The target was a transcriptional regulator from Verrucomicrobiota, possibly a single domain of the full protein. Its binding site comprised the N-terminal segment, a neighbouring helical surface of mixed hydrophobic and charged character, and a few loop residues.

Target sequence: MALTRDYKETVVARIQRDPKFARLFYAGAIEMLLEGDTAGGLSRLRDLVHAEITFKELARQTGLGEKTLHRMLHRKGNPTARNLGLIVKRIGEDLGITPRVEVGAAR

Starting minibinder, 89 residues: MKKEEIEKIVKEMLKLAEEIEKLAKEIKEYKKKDKNAKEEISKLFIKIVDKMDKFQEKYEELKELGLSEEGLEYFKENFKKLEKIFKEL

Structure prediction before any mutation:
Amino acid sequence: MALTRDYKETVVARIQRDPKFARLFYAGAIEMLLEGDTAGGLSRLRDLVHAEITFKELARQTGLGEKTLHRMLHRKGNPTARNLGLIVKRIGEDLGITPRVEVGAAR
Amino acid sequence: MKKEEIEKIVKEMLKLAEEIEKLAKEIKEYKKKDKNAKEEISKLFIKIVDKMDKFQEKYEELKELGLSEEGLEYFKENFKKLEKIFKEL
């Protein structure tokens, strides 16, 4: 018996209609990945692909299979750095943005 | 062993639910006080999404560990309430 996922419909709709929200969601996904929260980062990338690109189109753009992409963006996925970078780049291009990285002092 | 792990996950899920409700109240307060707080509201909204994602992941762990049907039903109903709160934001 699985939990409902109605909240995901709300998230997807918000991404589609609010470009500023979509940008925050995208930036947070990258930040999660850089902080070591891989499951969180992949989950957000999955939501963004679902909302903005579709897995079918992402497969066409990357040359990867749809099932492979679903596996890569699953919470326990482990995409290669090459594939992760490509996926992140394609999402950014669809949103019309490029991430900029700023670094600070190490703790 | 298995019972101790279940208890830990149960505590974490109860905390997630509490945090989601707190964040929802914060969003409502921002909406009353400052209509220019759109970015802050979006950040809080996204925090709720992250916590709802974690709630779902932990629910699946409890299923795999064999939590009782009564226990799983409790969290299922809890999550339905959280989704209603979220949808109204």
């Amino acid at each position: 018996m699985a939990l409902t996922r109605d909240y995901k419909e709300t998230v997807v709709a918000r991404i589609q209609r609010d470009p500023k929200f979509a940008r925050l969601f995208y930036a947070g996904a990258i930040e999660m990945l850089l902080e070591g929260d891989t499951a969180g980062g992949l989950s957000r990338l999955r939501d963004l692909v679902h909302a903005e690109i579709t897995f079918k189109e992402l497969a066409r753009q990357t040359g990867l299979g749809e099932k492979t992409l679903h596996r890569m963006l699953h919470r326990k996925g482990n995409p290669t750095a090459r594939n992760l970078g490509l996926i992140v780049k394609r999402i950014g291009e669809d949103l019309g943005i490029t991430p900029r990285v700023e670094v600070g002092a190490a703790r | 062993m298995k019972k101790e792990e279940i208890e830990k996950i149960v505590k974490e899920m109860l905390k997630l639910a509490e945090e989601i409700e707190k964040l929802a109240k914060e969003i409502k307060e921002y909406k009353k006080k400052d209509k220019n707080a759109k970015e802050e509201i979006s950040k809080l909204f996204i925090k709720i999404v992250d916590k709802m994602d974690k709630f779902q992941e932990k629910y699946e762990e409890l299923k795999e560990l064999g939590l009782s049907e009564e226990g799983l039903e409790y969290f299922k109903e809890n999550f339905k309430k959280l989704e209603k709160i979220f949808k109204e934001l």

The binder met this site with helix 2 and helix 3. Each mutant was built on the incumbent, the best design at that point, and compared with it. All structures and outcomes were computed by a prediction model, not measured in an assay. Edited residues belong to the binder, and the residues they contact belong to the target.

## Mutant 1: Y59F

Y59, on helix 2, packed against target L3 and hydrogen-bonded to the M1 backbone. Predicted binding of Y59F was on par with the incumbent's, so the starting design stayed. F59 kept the L3 contact without the hydrogen bond, suggesting that the hydroxyl was dispensable.

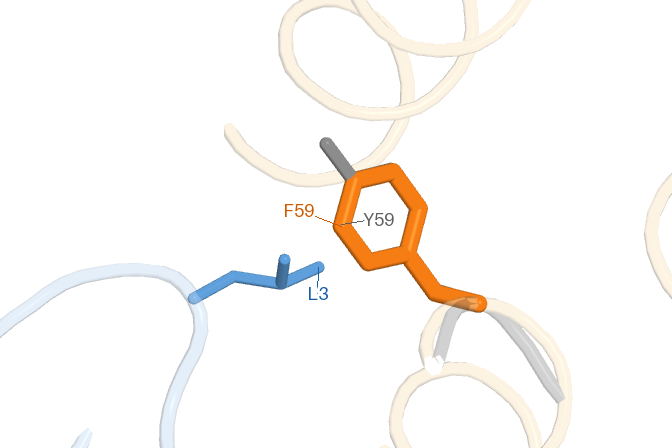
Y59F beside target L3, with the old binder laid onto the new pose; in the close-ups the old side chain is gray, the new one orange and target residues blue. Only one of the repeated predictions is pictured each time, with dashes for its possible hydrogen bonds; the text counts only contacts that most of the models share.

## Mutant 2: M52L, F79Y, F86H

M52 on helix 2 touched target Y7. On helix 3, F79 lay against L3 and Y7, and F86 against Y7, T10 and V11. Predicted affinity was severely compromised. L52 and Y79 kept their contacts, and Y79 added a hydrogen bond to the T4 backbone, but H86 only grazed Y7. Lost hydrophobic packing at 86 was a plausible cause, though no edit was isolated.

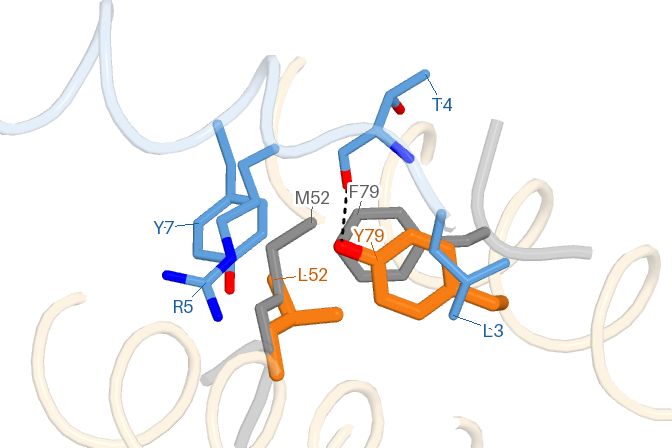
F79Y and M52L with target L3, T4, R5 and Y7.

## Mutant 3: F86Y

F86 covered target Y7, T10 and V11. In the model, F86Y seemed to diminish affinity sharply. Y86 touched the same three residues, so the contacts did not explain the loss. The patch may disfavor polar groups, which would also fit the histidine mutant.

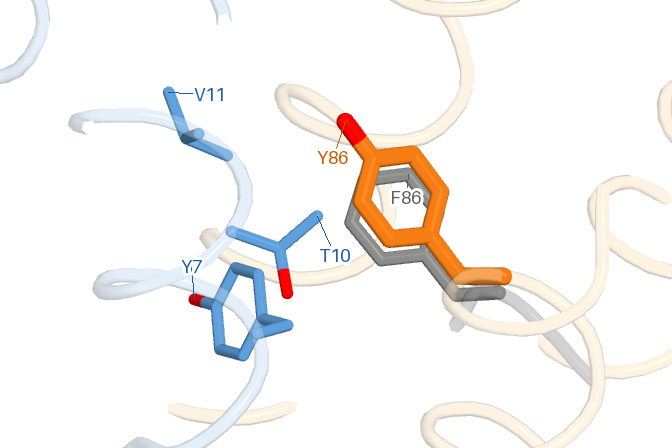
F86Y with target Y7, T10 and V11.

## Mutant 4: S42Y, D53Q, K63L

On helix 2, S42 hydrogen-bonded to target R14, while D53 bonded to Y7 and S43 and formed a salt bridge with K8. K63 brushed M1 and A2. The computed verdict was reduced binding. Y42 left R14 to bond with D18 and pack against D18, K20, F21 and L24. Q53 bonded to K8 and S43, and L63 made no lasting contact. Losing the charge at 53 or adding bulk at 42 may have outweighed the new packing.

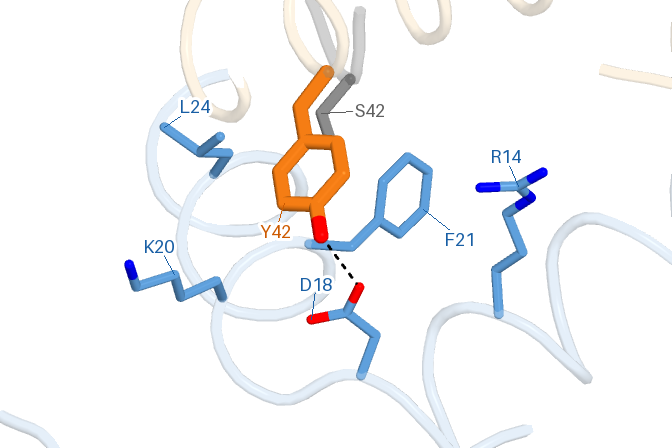
S42Y with target R14, D18, K20, F21 and L24.

## Mutant 5: F45V, M52S, E83F

F45 on helix 2 rested on target F21, and M52 on Y7. E83 on helix 3 lay along T4, D6 and Y7, hydrogen-bonding to T4 and to the backbone of the other two. Our model estimated that these edits greatly diminished binding. V45 touched R14 and F21, S52 still met Y7, and F83 packed against D6 and Y7 without hydrogen bonds. Shrinking two hydrophobic side chains may have loosened the interface, but the effects could not be separated.

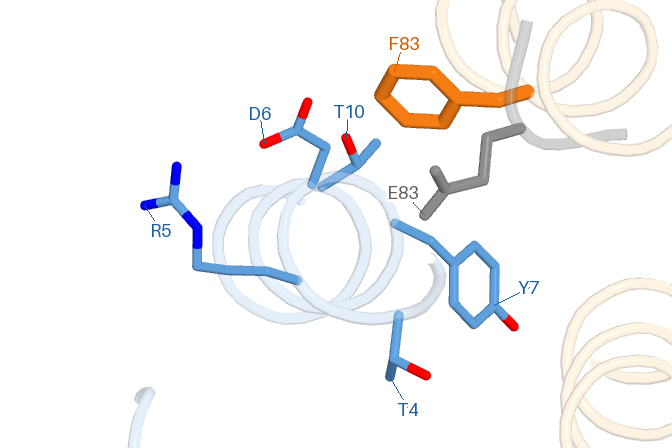
E83F with target T4, R5, D6, Y7 and T10.

## Mutant 6: Q56E

Q56, on helix 2, packed against target L3 and Y7 and hydrogen-bonded to R5 and the T4 backbone. Q56E was predicted to leave binding essentially unchanged and was not retained. E56 touched L3, formed a salt bridge with R5 and bonded to Y7, apparently trading one polar network for another of similar value.

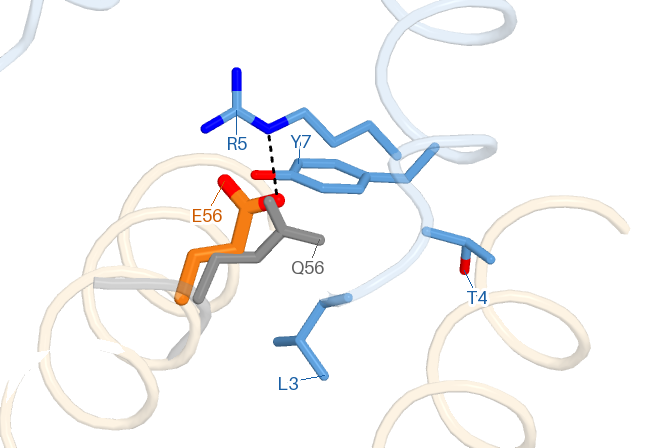
Q56E with target L3, T4, R5 and Y7.

## Mutant 7: F45W

F45 packed against target F21 alone. Predicted binding of F45W was stronger than the incumbent's, and this mutant took its place. W45 reached T10, V11 and R14 as well as F21. The larger indole probably filled space that phenylalanine had left open, consistent with the poor showing of the mutant carrying valine here.

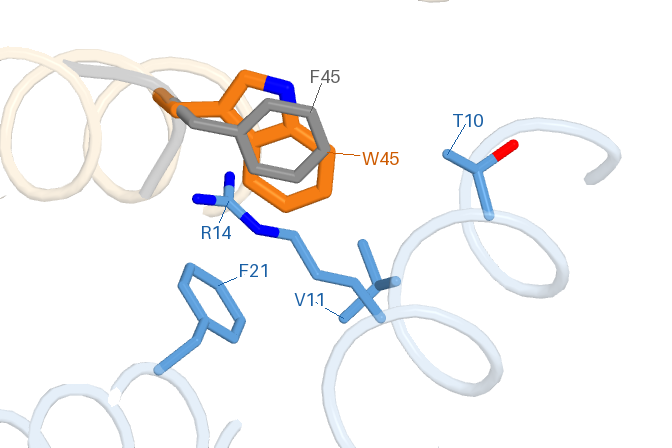
F45W with target T10, V11, R14 and F21.

## Mutant 8: M52F

M52 leaned on target Y7. Predicted affinity for M52F was unaltered, and the F45W design remained the incumbent. F52 also met only Y7, suggesting that either large hydrophobic side chain served. Nearby, binder D53 exchanged its salt bridge with target K8 for one with R44.

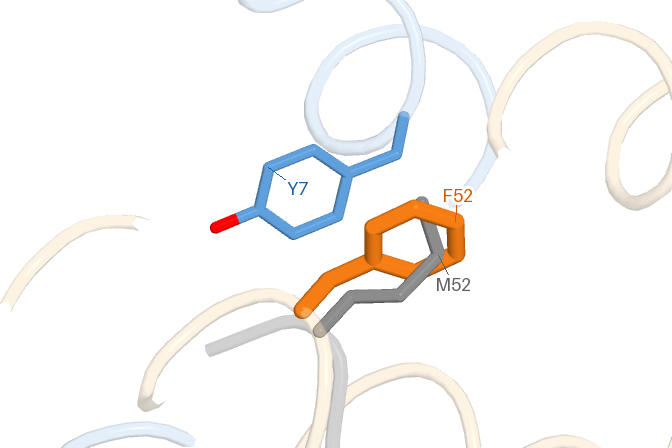
M52F with target Y7.

## Mutant 9: V49K, E69M, E83L

V49 on helix 2 touched target V11, E69 on helix 3 grazed M1, and E83 bonded to T4, D6 and Y7. The combination seemed to diminish modelled affinity. K49 packed against V11 and F25, bonded to Y7 and S43 and paired with D47. M69 had no stable contact, and L83 kept only packing against D6 and Y7. Partly burying a lysine may have cost more than its salt bridge returned, although the other edits could have contributed.

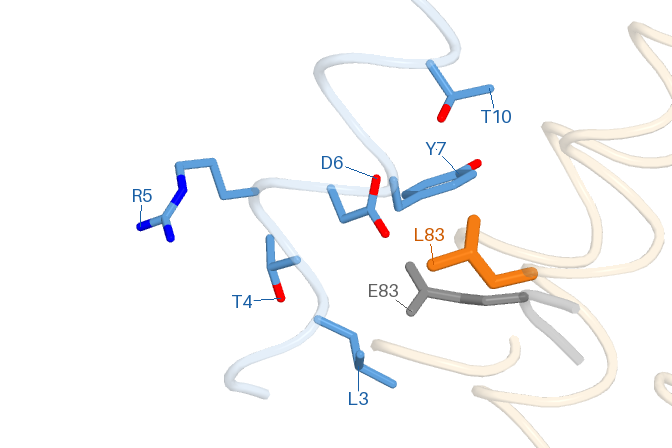
E83L with target L3, T4, R5, D6, Y7 and T10.

## Mutant 10: F55Y, Q56H, K63V

On helix 2, F55 touched target L3 and K63 touched M1, while Q56 engaged L3, T4, R5 and Y7. The computed verdict was unchanged binding, and the edits were dropped. Y55 stayed on L3, H56 preserved glutamine's packing and both hydrogen bonds, and V63 only skimmed M1. Histidine appeared to be a workable substitute at 56.

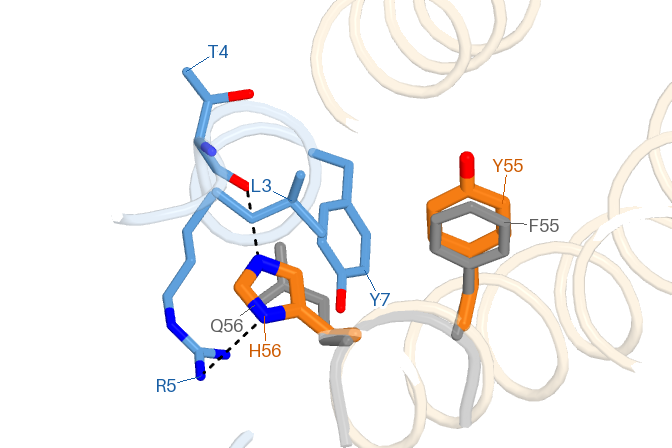
Q56H and F55Y with target L3, T4, R5 and Y7.

## Mutant 11: S42E

In the incumbent, S42 bonded to target R14 and touched F21. Our model estimated that S42E diminished binding. E42 formed a salt bridge with R14, but it lost the F21 contact and sat near D18. Repulsion from that aspartate and the cost of desolvating a carboxylate may have outweighed the new pairing.

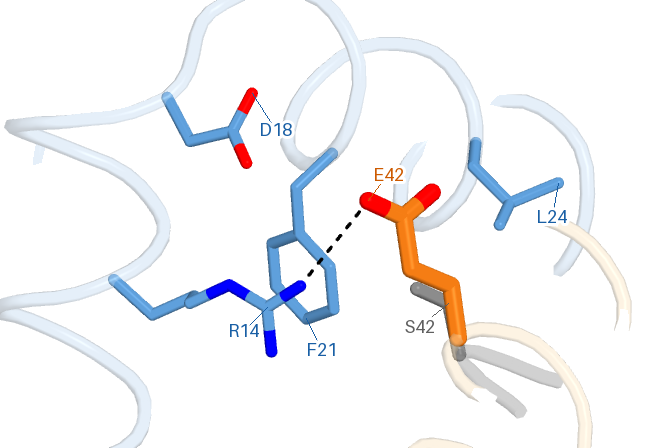
S42E with target R14, D18, F21 and L24.

## Mutant 12: D50W, D53Q, E60W

On helix 2, D50 touched target M32 and paired with R44, D53 engaged Y7, K8 and S43, and E60 brushed A2. These edits were predicted to weaken binding substantially. W50 packed against M32 and R44, and W60 against R75, while Q53 made only marginal contacts. Two salt bridges were gone, suggesting that aromatic bulk was a poor replacement for acids facing this basic region.

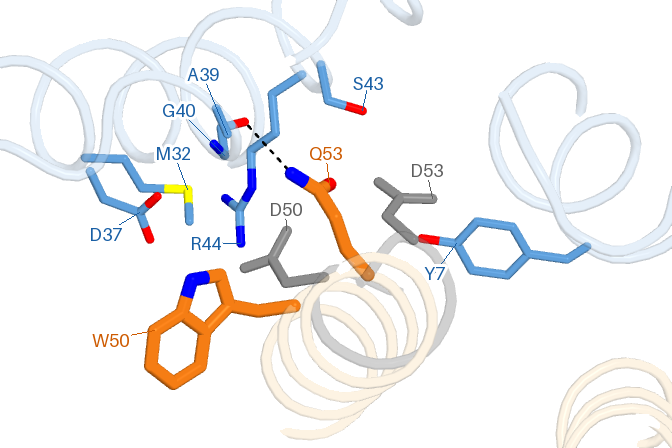
D53Q and D50W with target Y7, M32, D37, A39, G40, S43 and R44.

## Mutant 13: K54R, F55Y, E83F

K54 on helix 2 grazed target D37 and R75, F55 touched L3, and E83 bonded to T4, D6 and Y7. Predicted binding was on par with that of the incumbent, which stayed. R54 and Y55 made no persistent contact, while F83 packed against L3, D6 and Y7. Added packing and removal of an acid beside D6 may have offset the lost hydrogen bonds. E83F alone therefore seemed unlikely to explain mutant 5.

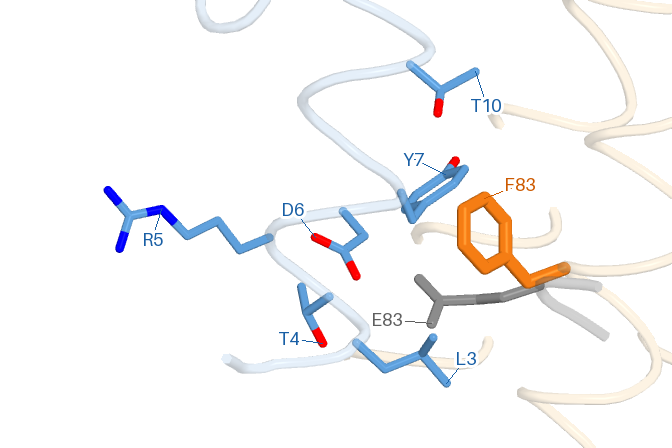
E83F with target L3, T4, R5, D6, Y7 and T10.

## Mutant 14: Y59A

In the incumbent, Y59 packed against target A2 and L3 and bonded to the M1 backbone. Predicted affinity for Y59A was heavily compromised. A59 touched only M1, the pose shifted, and binder W45 and V49 both lost target V11. Since phenylalanine had been tolerated, the ring probably helped to hold the binder in register.

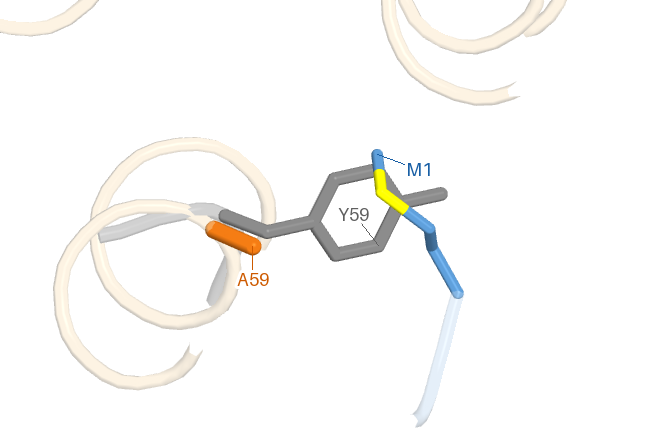
Y59A with target M1, the old binder laid onto the new pose.

## Mutant 15: M52F, Q56R, Y59F

M52 touched target Y7, Q56 engaged L3, T4, R5 and Y7, and Y59 contacted M1, A2 and L3. In the model, the edits seemed to diminish affinity drastically. F52 and F59 remained on Y7 and L3, respectively, but R56 formed no hydrogen bonds and lay near K8, and the pose shifted. Both phenylalanine edits had been neutral singly, so repulsion of R56 was the likeliest cause.

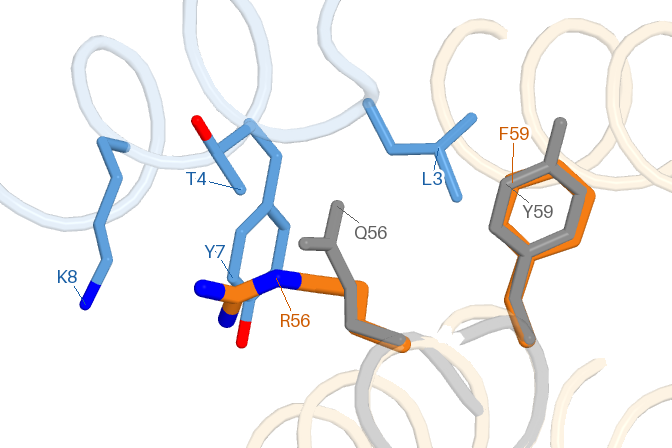
Q56R and Y59F with target L3, T4, Y7 and K8, the old binder laid onto the new pose.

## Mutant 16: K54R

K54 had only glancing contact with target D37 and R75. The computed verdict on K54R was unchanged binding, and it was not kept. R54 lay near the like-charged R75, while binder D50 gained a salt bridge with that residue. Position 54 appeared too peripheral for this conservative exchange to matter.

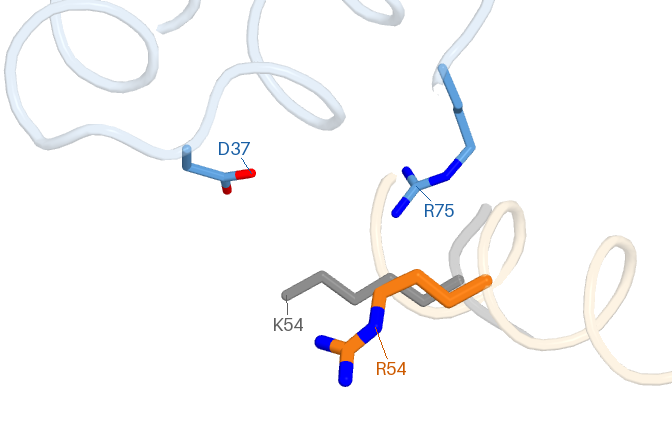
K54R with target D37 and R75.

## Mutant 17: S42N, Y59N, K87R

S42 contacted target R14 and F21, Y59 lay along M1, A2 and L3, and K87 on helix 3 brushed T10. Our model estimated that the edits markedly diminished binding. N42 kept serine's contacts and added a bond to D18, R87 made no regular contact, and N59 only grazed M1. Binder F55 and Q56 also lost target L3. As with Y59A, removal of the ring was the probable cause.

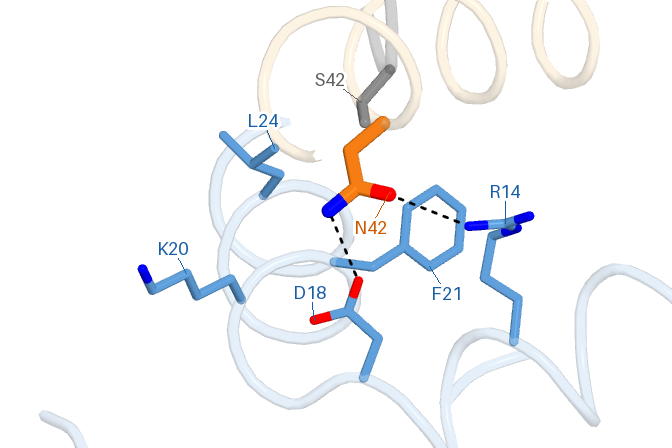
S42N with target R14, D18, K20, F21 and L24.

## Mutant 18: K38L, M52F, Y59F

K38, on helix 2, had no consistent target contact. M52 touched Y7, and Y59 contacted M1, A2 and L3. This combination was predicted to strengthen binding and became the incumbent. L38 packed against K20, F21 and L24, F52 against Y7, and F59 against M1 and L3. Leucine probably extended the hydrophobic interface, since the other edits had been neutral singly, but K38L was never tested alone.

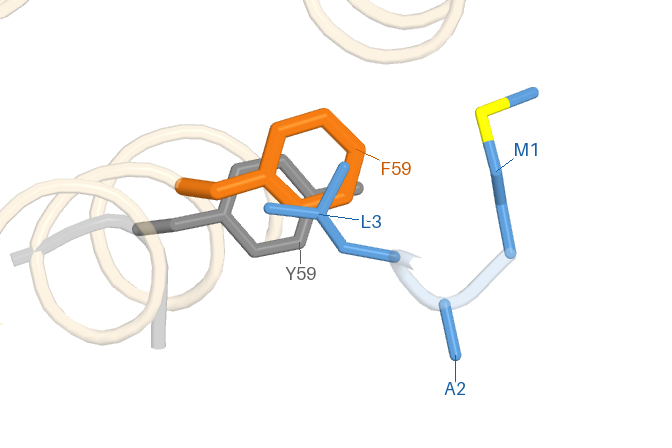
Y59F with target M1, A2 and L3.

## Final design and interface preferences

Mutant 18 was the best design overall, carrying K38L, F45W, M52F and Y59F. Its modelled interface was confident, and its predicted binding was far stronger than that of the starting design.

Final sequence: MKKEEIEKIVKEMLKLAEEIEKLAKEIKEYKKKDKNALEEISKLWIKIVDKFDKFQEKFEELKELGLSEEGLEYFKENFKKLEKIFKEL

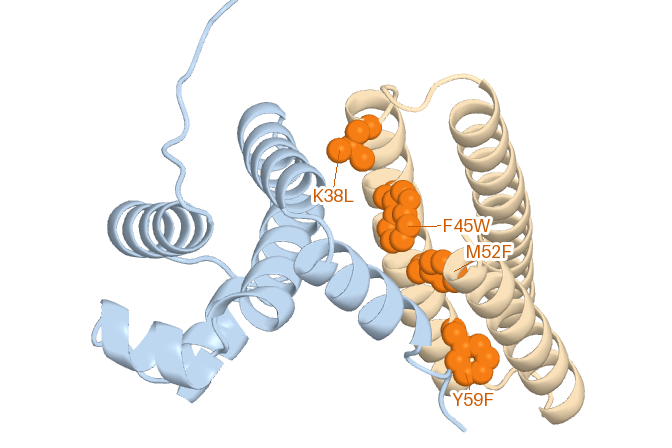
The final complex, with the target pale blue, the binder pale orange and side chains that differ from the start as orange spheres.

The predictions favored broad hydrophobic coverage of this target. Single edits gave the clearest support to three binder positions: tryptophan at 45 against target T10, V11, R14 and F21; phenylalanine at 86 against Y7 and T10; and an aromatic ring at 59 against the N-terminus. Methionine or phenylalanine suited 52, and leucine at 38 probably added useful packing around F21 and L24. Binder I46, V49 and F79 completed this hydrophobic face.

Among the polar positions, the predictions favored keeping binder D50 and D53 opposite target R44 and its neighbours, although both were changed only alongside other edits. Serine remained the preferred residue at 42, position 56 accepted glutamine, glutamate or histidine, and 54, 55, 63 and 83 allowed some variation. The predictions argued against polar rings at 86, small residues at 59 and glutamate at 42 and, less directly, against arginine at 56 and lysine at 49.